Client: A leucine juts from a loop among the lysines and arginines of my target site. The protein is PsiF, a phosphate starvation-inducible protein from Sphingomonadales.

Target: MMMGVTGTAIAAPDPGKKACAKEARVLCPAEMKALSRKRVEACMIKNIEKTSPTCKAAMLRIKAEREDAGKT

Starting antibody Fv: VH: QVQLQQSGTELKKPGASVKISCKATGYTFTDYDIEWIKQRPGHGLEWIGEIDPSNGSTNYNENFKGKATFTANTSSNTVYMQLSSLTSEDSAVYYCARDGGWFPPLYWGQGTLVTVSA VL: DIVMTQSQKFMSTSVGDRVSVTCKASQNIDNMLAWYQEKPGQSPKTLIYSATNRFSGVPDRFTGSASGTDFTLTITNVQSEDLAEYFCQQDKSYPYTFGGGTKLEIK

Structure prediction before any mutation:
């Protein structure tokens, strides 16, 4: 049963990093244990081809954002 | 020595707005998200949302859209939350916390009491 | 939204005892669960993240465990300073949600 939200863009939170959280515990366990966003993202980008399609899409967005943040 | 230092107690009238600050020290400000959490006596904790200070992107709990607005100032390592159109239901302690995104809130600020009364 | 349920609102125990605070998620959260301690007059402090990992500085008498969507915070050798309210929280999906809390009283 779908809620009555059809075609209306209620801005759902972008899952972003959460799309990959389970896979990050498998692919990048040391980085996750270190509680380091920078290390987790670097490790996940390095391992992007081992990620699910949903996670890969999220990591590509994060990679693009990191390239832009270098200007800030 | 991660520290989140919040602004002080606010007394406001209904219909006003308030802006709470959260100054981060002891780490690279843009490396982590900042979350905001509301606590009313007897009501537990509610997640308001989070902001990524590296790019300004936000995620809001639907229940707080239109109520809360986050901004970040990377020159001062400070995140702000503005609450608009205050009602008595907005009377609460508000916490900022670090480590959203990949991690849950792990480091908490000291809290800011907002009291809304006529 | 993922509902986090702490069915015990109050628990009473004695110094030296073992106590378990429970939390149930309304759906699979891939063990993305944290436990927080809020002592009277203090801000919350993180005890456990990822269901089982003890946060820095937390005594080893605090242990997190998980079975499916059932999560448990176990405190062994309870101390008087453990007087607090304990909250679980999921960080699997937005919006993040908290359990209603369990107040632990020490006799």
């Amino acid at each position: 049963m779908m809620m009555g939200v059809t075609g209306t863009a209620i801005a759902a939170p972008d899952p972003g990093k959460k799309a990959c959280a389970k896979e990050a515990r498998v692919l990048c366990p040391a980085e996750m244990k270190a509680l380091s966003r920078k290390r987790v993202e670097a490790c996940m980008i390095k391992n992007i081809e081992k990620t699910s399609p949903t996670c890969k899409a999220a990591m590509l967005r994060i990679k693009a954002e990191r390239e832009d943040a270098g200007k800030t | 020595q991660v520290q989140l230092q919040q602004s002080g107690t606010e007394l406001k009238k209904p219909g006003a707005s308030v802006k709470i600050s959260c100054k981060a020290t002891g780490y690279t400000f843009t490396d982590y998200d900042i979350e905001w959490i509301k606590q009313r006596p007897g009501h537990g904790l509610e997640w308001i949302g989070e902001i990524d200070p590296s790019n300004g992107s936000t995620n809001y709990n639907e229940n707080f859209k239109g109520k809360a607005t986050f901004t970040a100032n990377t020159s001062s390592n400070t995140v702000y939350m503005q609450l608009s159109s205050l009602t008595s239901e907005d009377s609460a302690v508000y916490y900022c916390a670090r480590d959203g995104g990949w991690f849950p809130p792990l480091y908490w600020g000291q809290g800011t009491l907002v009291t809304v009364s006529a | 939204d993922i509902v986090m349920t702490q069915s015990q609102k109050f628990m009473s125990t004695s110094v030296g005892d073992r106590v378990s605070v429970t939390c149930k998620a309304s759906q699979n959260i891939d063990n993305m669960l944290a436990w927080y301690q809020e002592k009277p007059g203090q801000s919350p402090k993180t005890l456990i993240y990822s269901a089982t990992n003890r946060f820095s500085g937390v005594p080893d008498r605090f242990t997190g465990s998980a079975s499916g969507t059932d999560f448990t915070l176990t405190i062994t050798n309870v101390q008087s300073e453990d007087l607090a309210e304990y909250f679980c929280q999921q960080d699997k999906s937005y919006p993040y949600t908290f359990g209603g809390g369990t107040k632990l009283e020490i006799k």

Consultant: That is target L35, numbering sequentially along each chain, antibody included. Every structure and outcome here is computed, not measured. Each trial is compared with the template, the best design so far.

Client: What does light Y49->W/F55->Y do?

Consultant: It is predicted to bind worse. Both rings still lie against target L35, and the tryptophan also reaches target M32, but light Y94 loses target P15. The contacts don't clearly explain the drop.

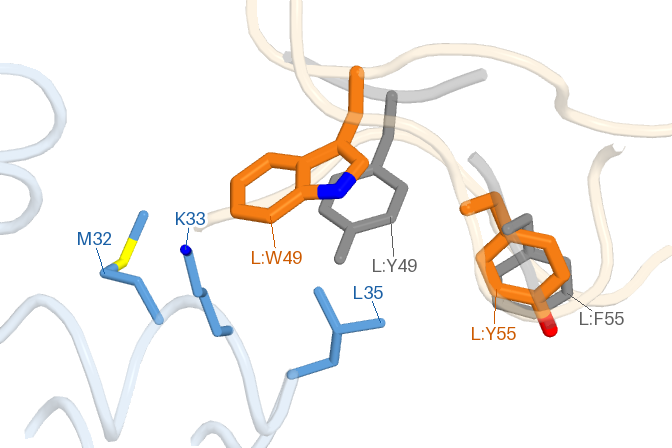
Light Y49->W/F55->Y by target M32, K33 and L35, with old side chains gray, new ones orange and target residues blue. Each close-up shows one of several predicted models, with close polar atoms joined by dashes; a bond that most other predictions lack is treated as absent in the text.

Client: And heavy D31->E/Y32->N?

Consultant: Predicted affinity is lower, with no reliable pose. Heavy D31 only grazes the target, but heavy Y32 hydrogen-bonds to the target's L35 backbone and rests on its R37. Asparagine may be too short for that.

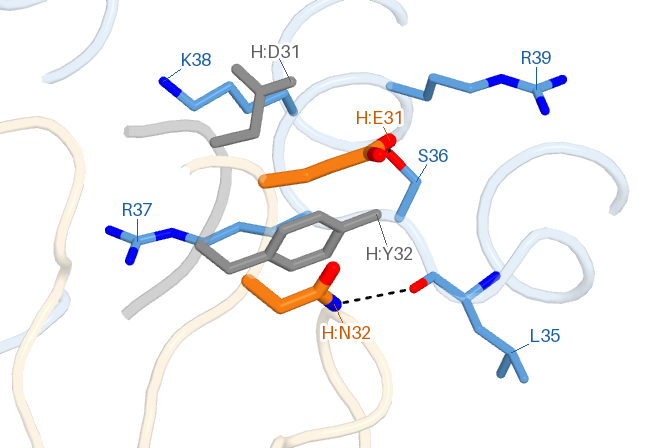
Heavy D31->E/Y32->N near target L35, R37 and K38.

Client: What about light Y49->H/K92->W?

Consultant: Predicted binding is about unchanged. Histidine keeps the contact with target L35. Tryptophan settles against target K22, while light D30 loses its salt bridge there, so gains and losses may cancel.

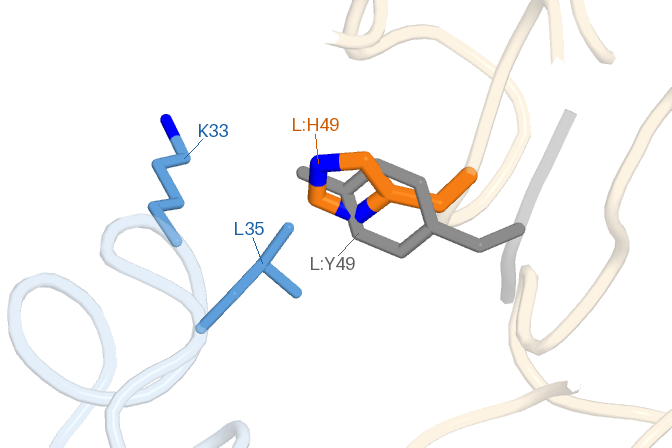
Light Y49->H beside target K33 and L35.

Client: Heavy D33->W/S54->H/W102->V?

Consultant: That is expected to be a far weaker binder, and its placement is uncertain. Heavy W102, in CDR-H3, nestles between target helices against A21, A24, V40, M44 and M59, a space valine probably cannot fill. Heavy D33's salt bridges to target K17 and R37 also go, and heavy S54's hydrogen-bonding hydroxyl, so blame is shared.

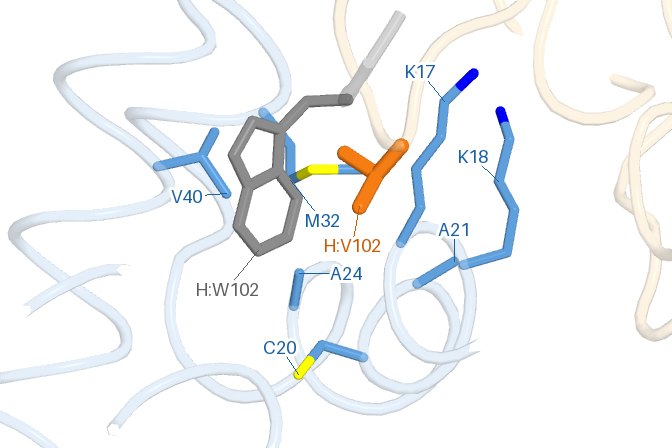
Heavy W102->V among target K17, A21, A24 and V40.

Client: How does heavy D31->T/D52->Q fare?

Consultant: It is predicted to bind much worse, without a trustworthy pose. Heavy D52 pairs with target K17 and R37, and removing two acids beside this basic patch may weaken the attraction.

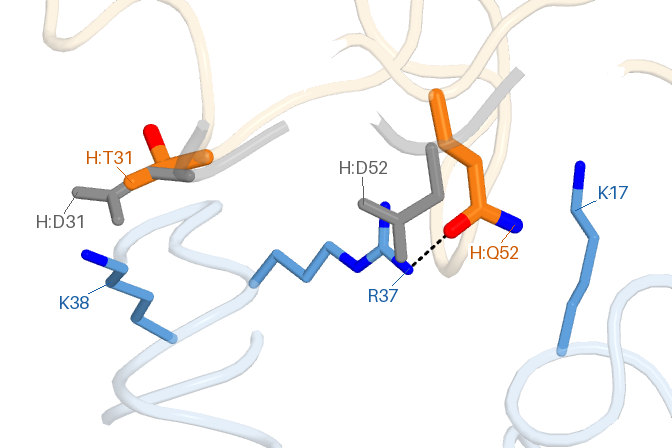
Heavy D52->Q/D31->T near target K17, R37 and K38.

Client: Take heavy G101->S/W102->F/F103->H.

Consultant: Predicted affinity is far lower, and the model cannot place the antibody confidently. In the template, glycine's backbone bonds to target K18, and phenylalanine covers target M32, L35 and S36. Smaller rings and a less flexible backbone could all spoil the loop's fit.

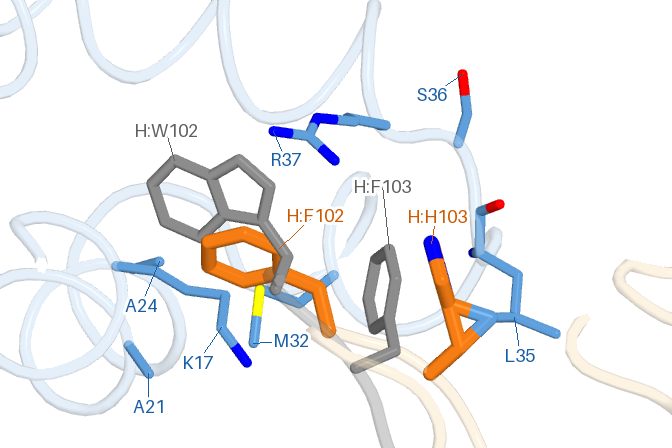
Heavy W102->F/F103->H by target A21, M32 and L35.

Client: And heavy D52->N with light S50->Y?

Consultant: Expect essentially the same binding. Asparagine trades the salt bridges for a hydrogen bond to target R37, while tyrosine reaches target M32, which the serine did not. Either that compensates or this charge is dispensable.

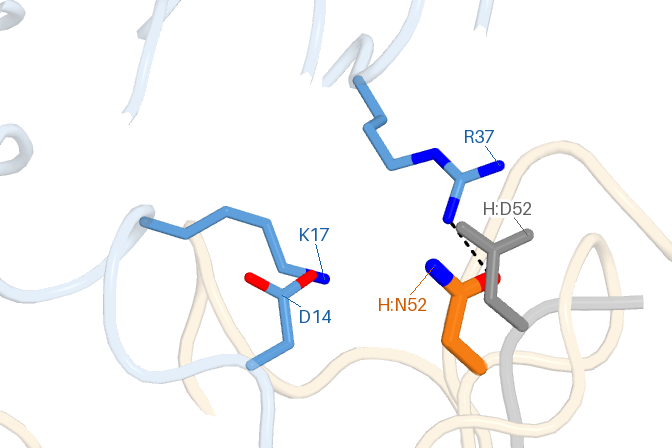
Heavy D52->N near target D14, K17 and R37.

Client: What happens with light N31->S/Y96->N?

Consultant: It is predicted to bind better and becomes the template. Serine brushes target R25, where asparagine had no steady contact. Light residue 96 largely withdraws from target K18, and light Y94 moves against that lysine, perhaps because it now has room.

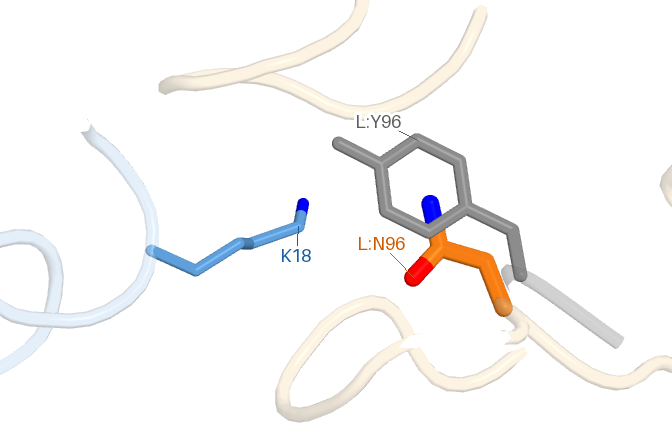
Light Y96->N beside target K18.

Client: Heavy Y32->M/L106->Y with light Y49->F?

Consultant: This is expected to hurt badly, leaving no dependable pose. All three positions line target L35. The template's tyrosines hydrogen-bond to the target backbone at L35 and K33, which neither replacement side chain can do, and a ring at heavy 106 may crowd the leucine.

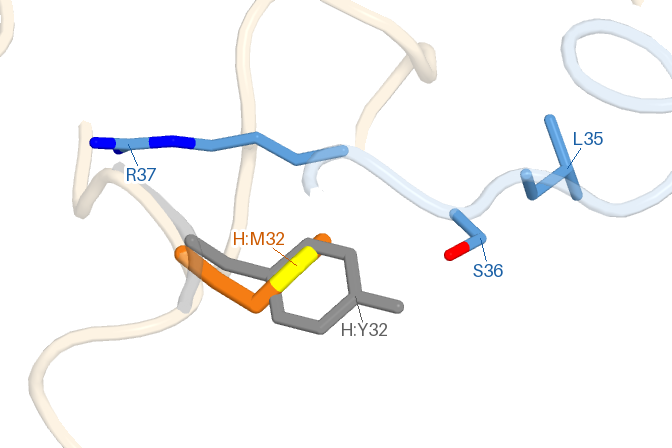
Heavy Y32->M, overlaid on the earlier pose, by target L35, S36 and R37.

Client: How about heavy D31->S with light Y49->R?

Consultant: Predicted affinity falls sharply, and the pose is unresolved. Heavy D31 forms a salt bridge with target K38 in this template, which serine cannot. Arginine replaces a ring on target L35 with a positive charge near target K33, plausibly a poor match.

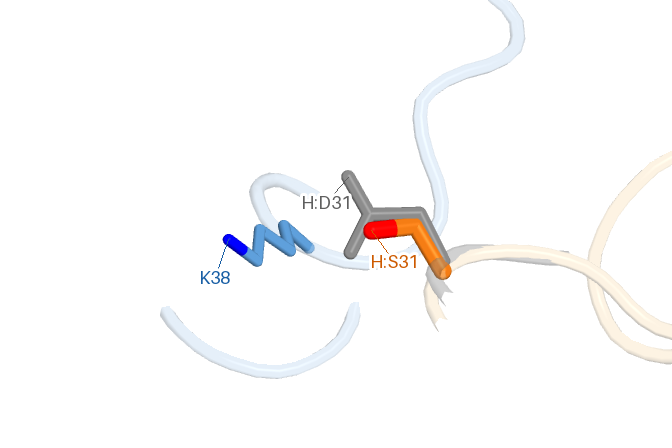
Heavy D31->S, overlaid on the earlier pose, by target K38.

Client: Heavy G101->E with light D30->E/D91->G?

Consultant: It is expected to be a much weaker binder, with no credible pose. Heavy G101 and light D91 both make backbone hydrogen bonds to target K18, and light D30 pairs with target K22. Removing one glycine and adding another may distort those loops.

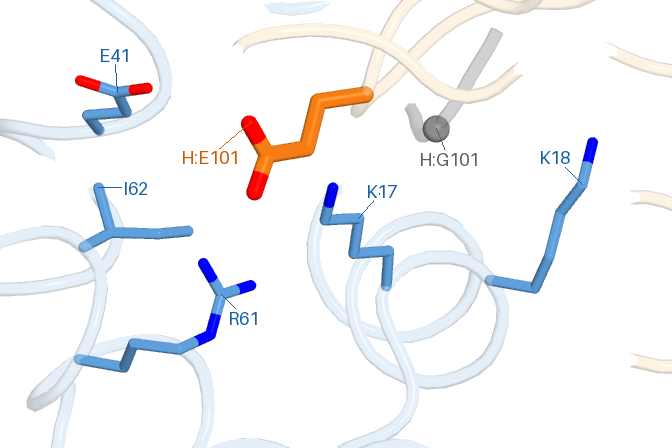
Heavy G101->E near target K17, K18 and E41.

Client: What of heavy D33->N/F103->Q?

Consultant: Predicted affinity is higher, so this becomes the template. Asparagine gives up the salt bridges but hydrogen-bonds to target R37 and the P13 backbone, while heavy E35 takes over target K17. Glutamine still touches target L35, bonds to the target's M32 backbone, and uses its own backbone to bond with target K17. These bonds may outweigh the lost ring, though neither mutation is isolated.

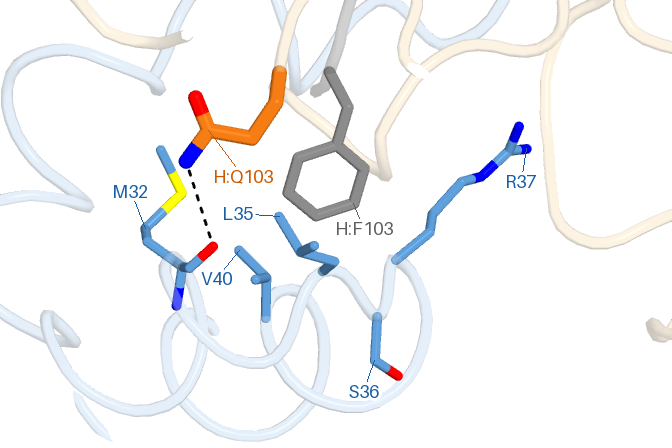
Heavy F103->Q by target M32, L35 and S36.

Client: Heavy Y32->W/G100->N with light Y94->K?

Consultant: It is predicted to bind far worse, and no pose is convincing. The tyrosines bond to the target backbone at L35 and P13. The heavy mutations add bulk beside target L35, while the lysine could repel target K18, where light Y94 rests.

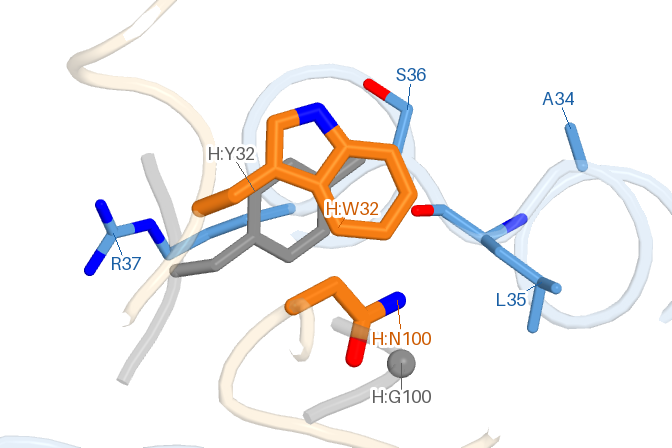
Heavy Y32->W/G100->N near target L35, S36 and R37.

Client: And heavy T58->Y/W102->V with light Y94->W?

Consultant: Predicted affinity is much lower, with the placement in doubt. Heavy T58 only skims target P13, and light Y94 loses its hydroxyl. I suspect mainly heavy W102, whose helix packing and hydrogen bond to target D14 valine cannot reproduce.

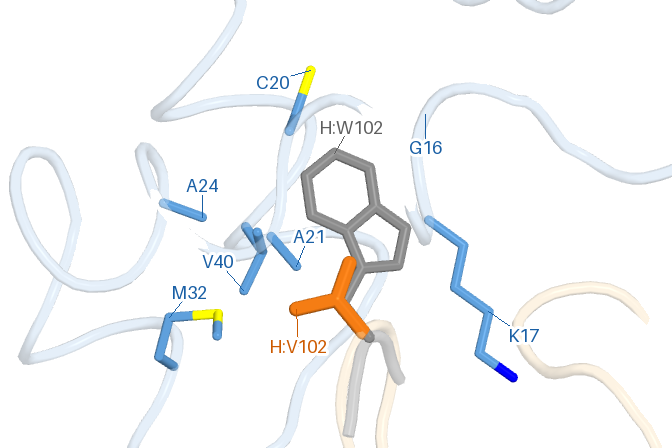
Heavy W102->V among target C20, A21, A24 and V40.

Client: Heavy P105->I with light D91->E/K92->E?

Consultant: This is expected to help, and it becomes the template. Light E91 keeps the salt bridge to target K17 and the backbone bond to target K18, but drops the K18 salt bridge. Light 92 only grazes that lysine, and heavy 105 has no steady contact before or after. The charge reversal may suit the basic surface, but the contacts don't settle it.

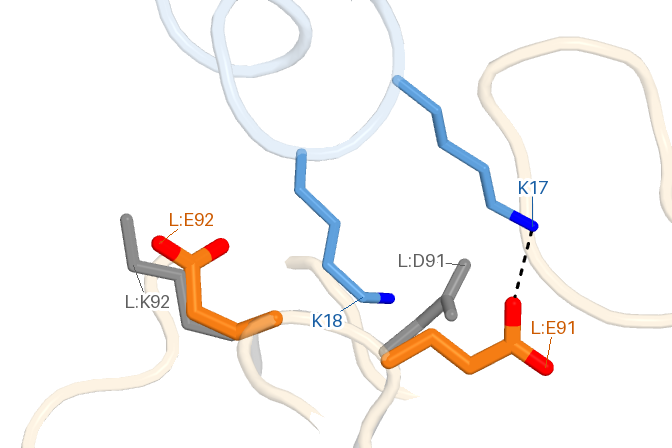
Light D91->E/K92->E beside target K17 and K18.

Client: And light E91->D/Y94->F?

Consultant: It is predicted to bind worse. Aspartate regains the salt bridge to target K18, and phenylalanine touches target P15 as well as K18. However, heavy N33, E50 and D52 all lose their packing on target P13, which may cost more.

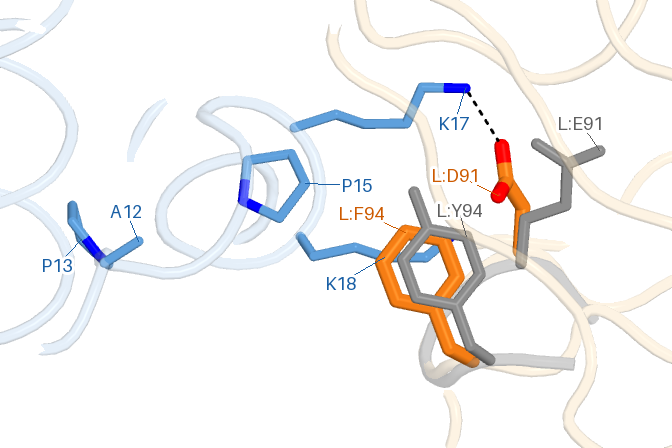
Light E91->D/Y94->F near target P13, P15, K17 and K18.

Client: Which design comes out best?

Consultant: The one carrying heavy D33->N/F103->Q/P105->I and light N31->S/D91->E/K92->E/Y96->N. It is predicted to bind far better than the start, with a confidently modelled interface.

Final design: VH: QVQLQQSGTELKKPGASVKISCKATGYTFTDYNIEWIKQRPGHGLEWIGEIDPSNGSTNYNENFKGKATFTANTSSNTVYMQLSSLTSEDSAVYYCARDGGWQPILYWGQGTLVTVSA VL: DIVMTQSQKFMSTSVGDRVSVTCKASQNIDSMLAWYQEKPGQSPKTLIYSATNRFSGVPDRFTGSASGTDFTLTITNVQSEDLAEYFCQQEESYPNTFGGGTKLEIK

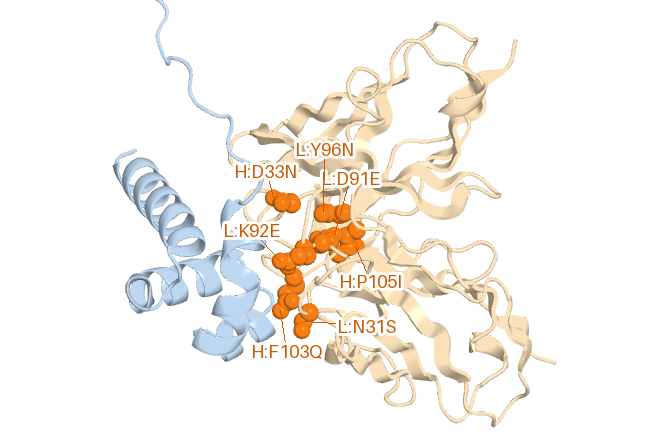
The whole final complex, target pale blue and binder pale orange, with changed side chains as orange spheres.

Client: So what does this target want?

Consultant: The predictions favor tryptophan at heavy 102, filling the hydrophobic space between the target's helices, with glycines at heavy 100 and 101. Around target L35 they favor heavy Y32, L106 and a hydrogen-bonding Q103, plus light Y49 and F55. The basic residues suit acids: heavy E35, D99 and light E91 at target K17, heavy D52 at target R37, and heavy D31 near target K38. Light Y94 and the smaller N96 meet target K18, while heavy N33, E50 and D52 cradle target P13.

They argue against shrinking heavy 102, replacing heavy Y32, crowding target L35 or adding positive charge. Extra salt bridges alone are no guarantee. Since every trial combines mutations, each single-position preference remains an inference.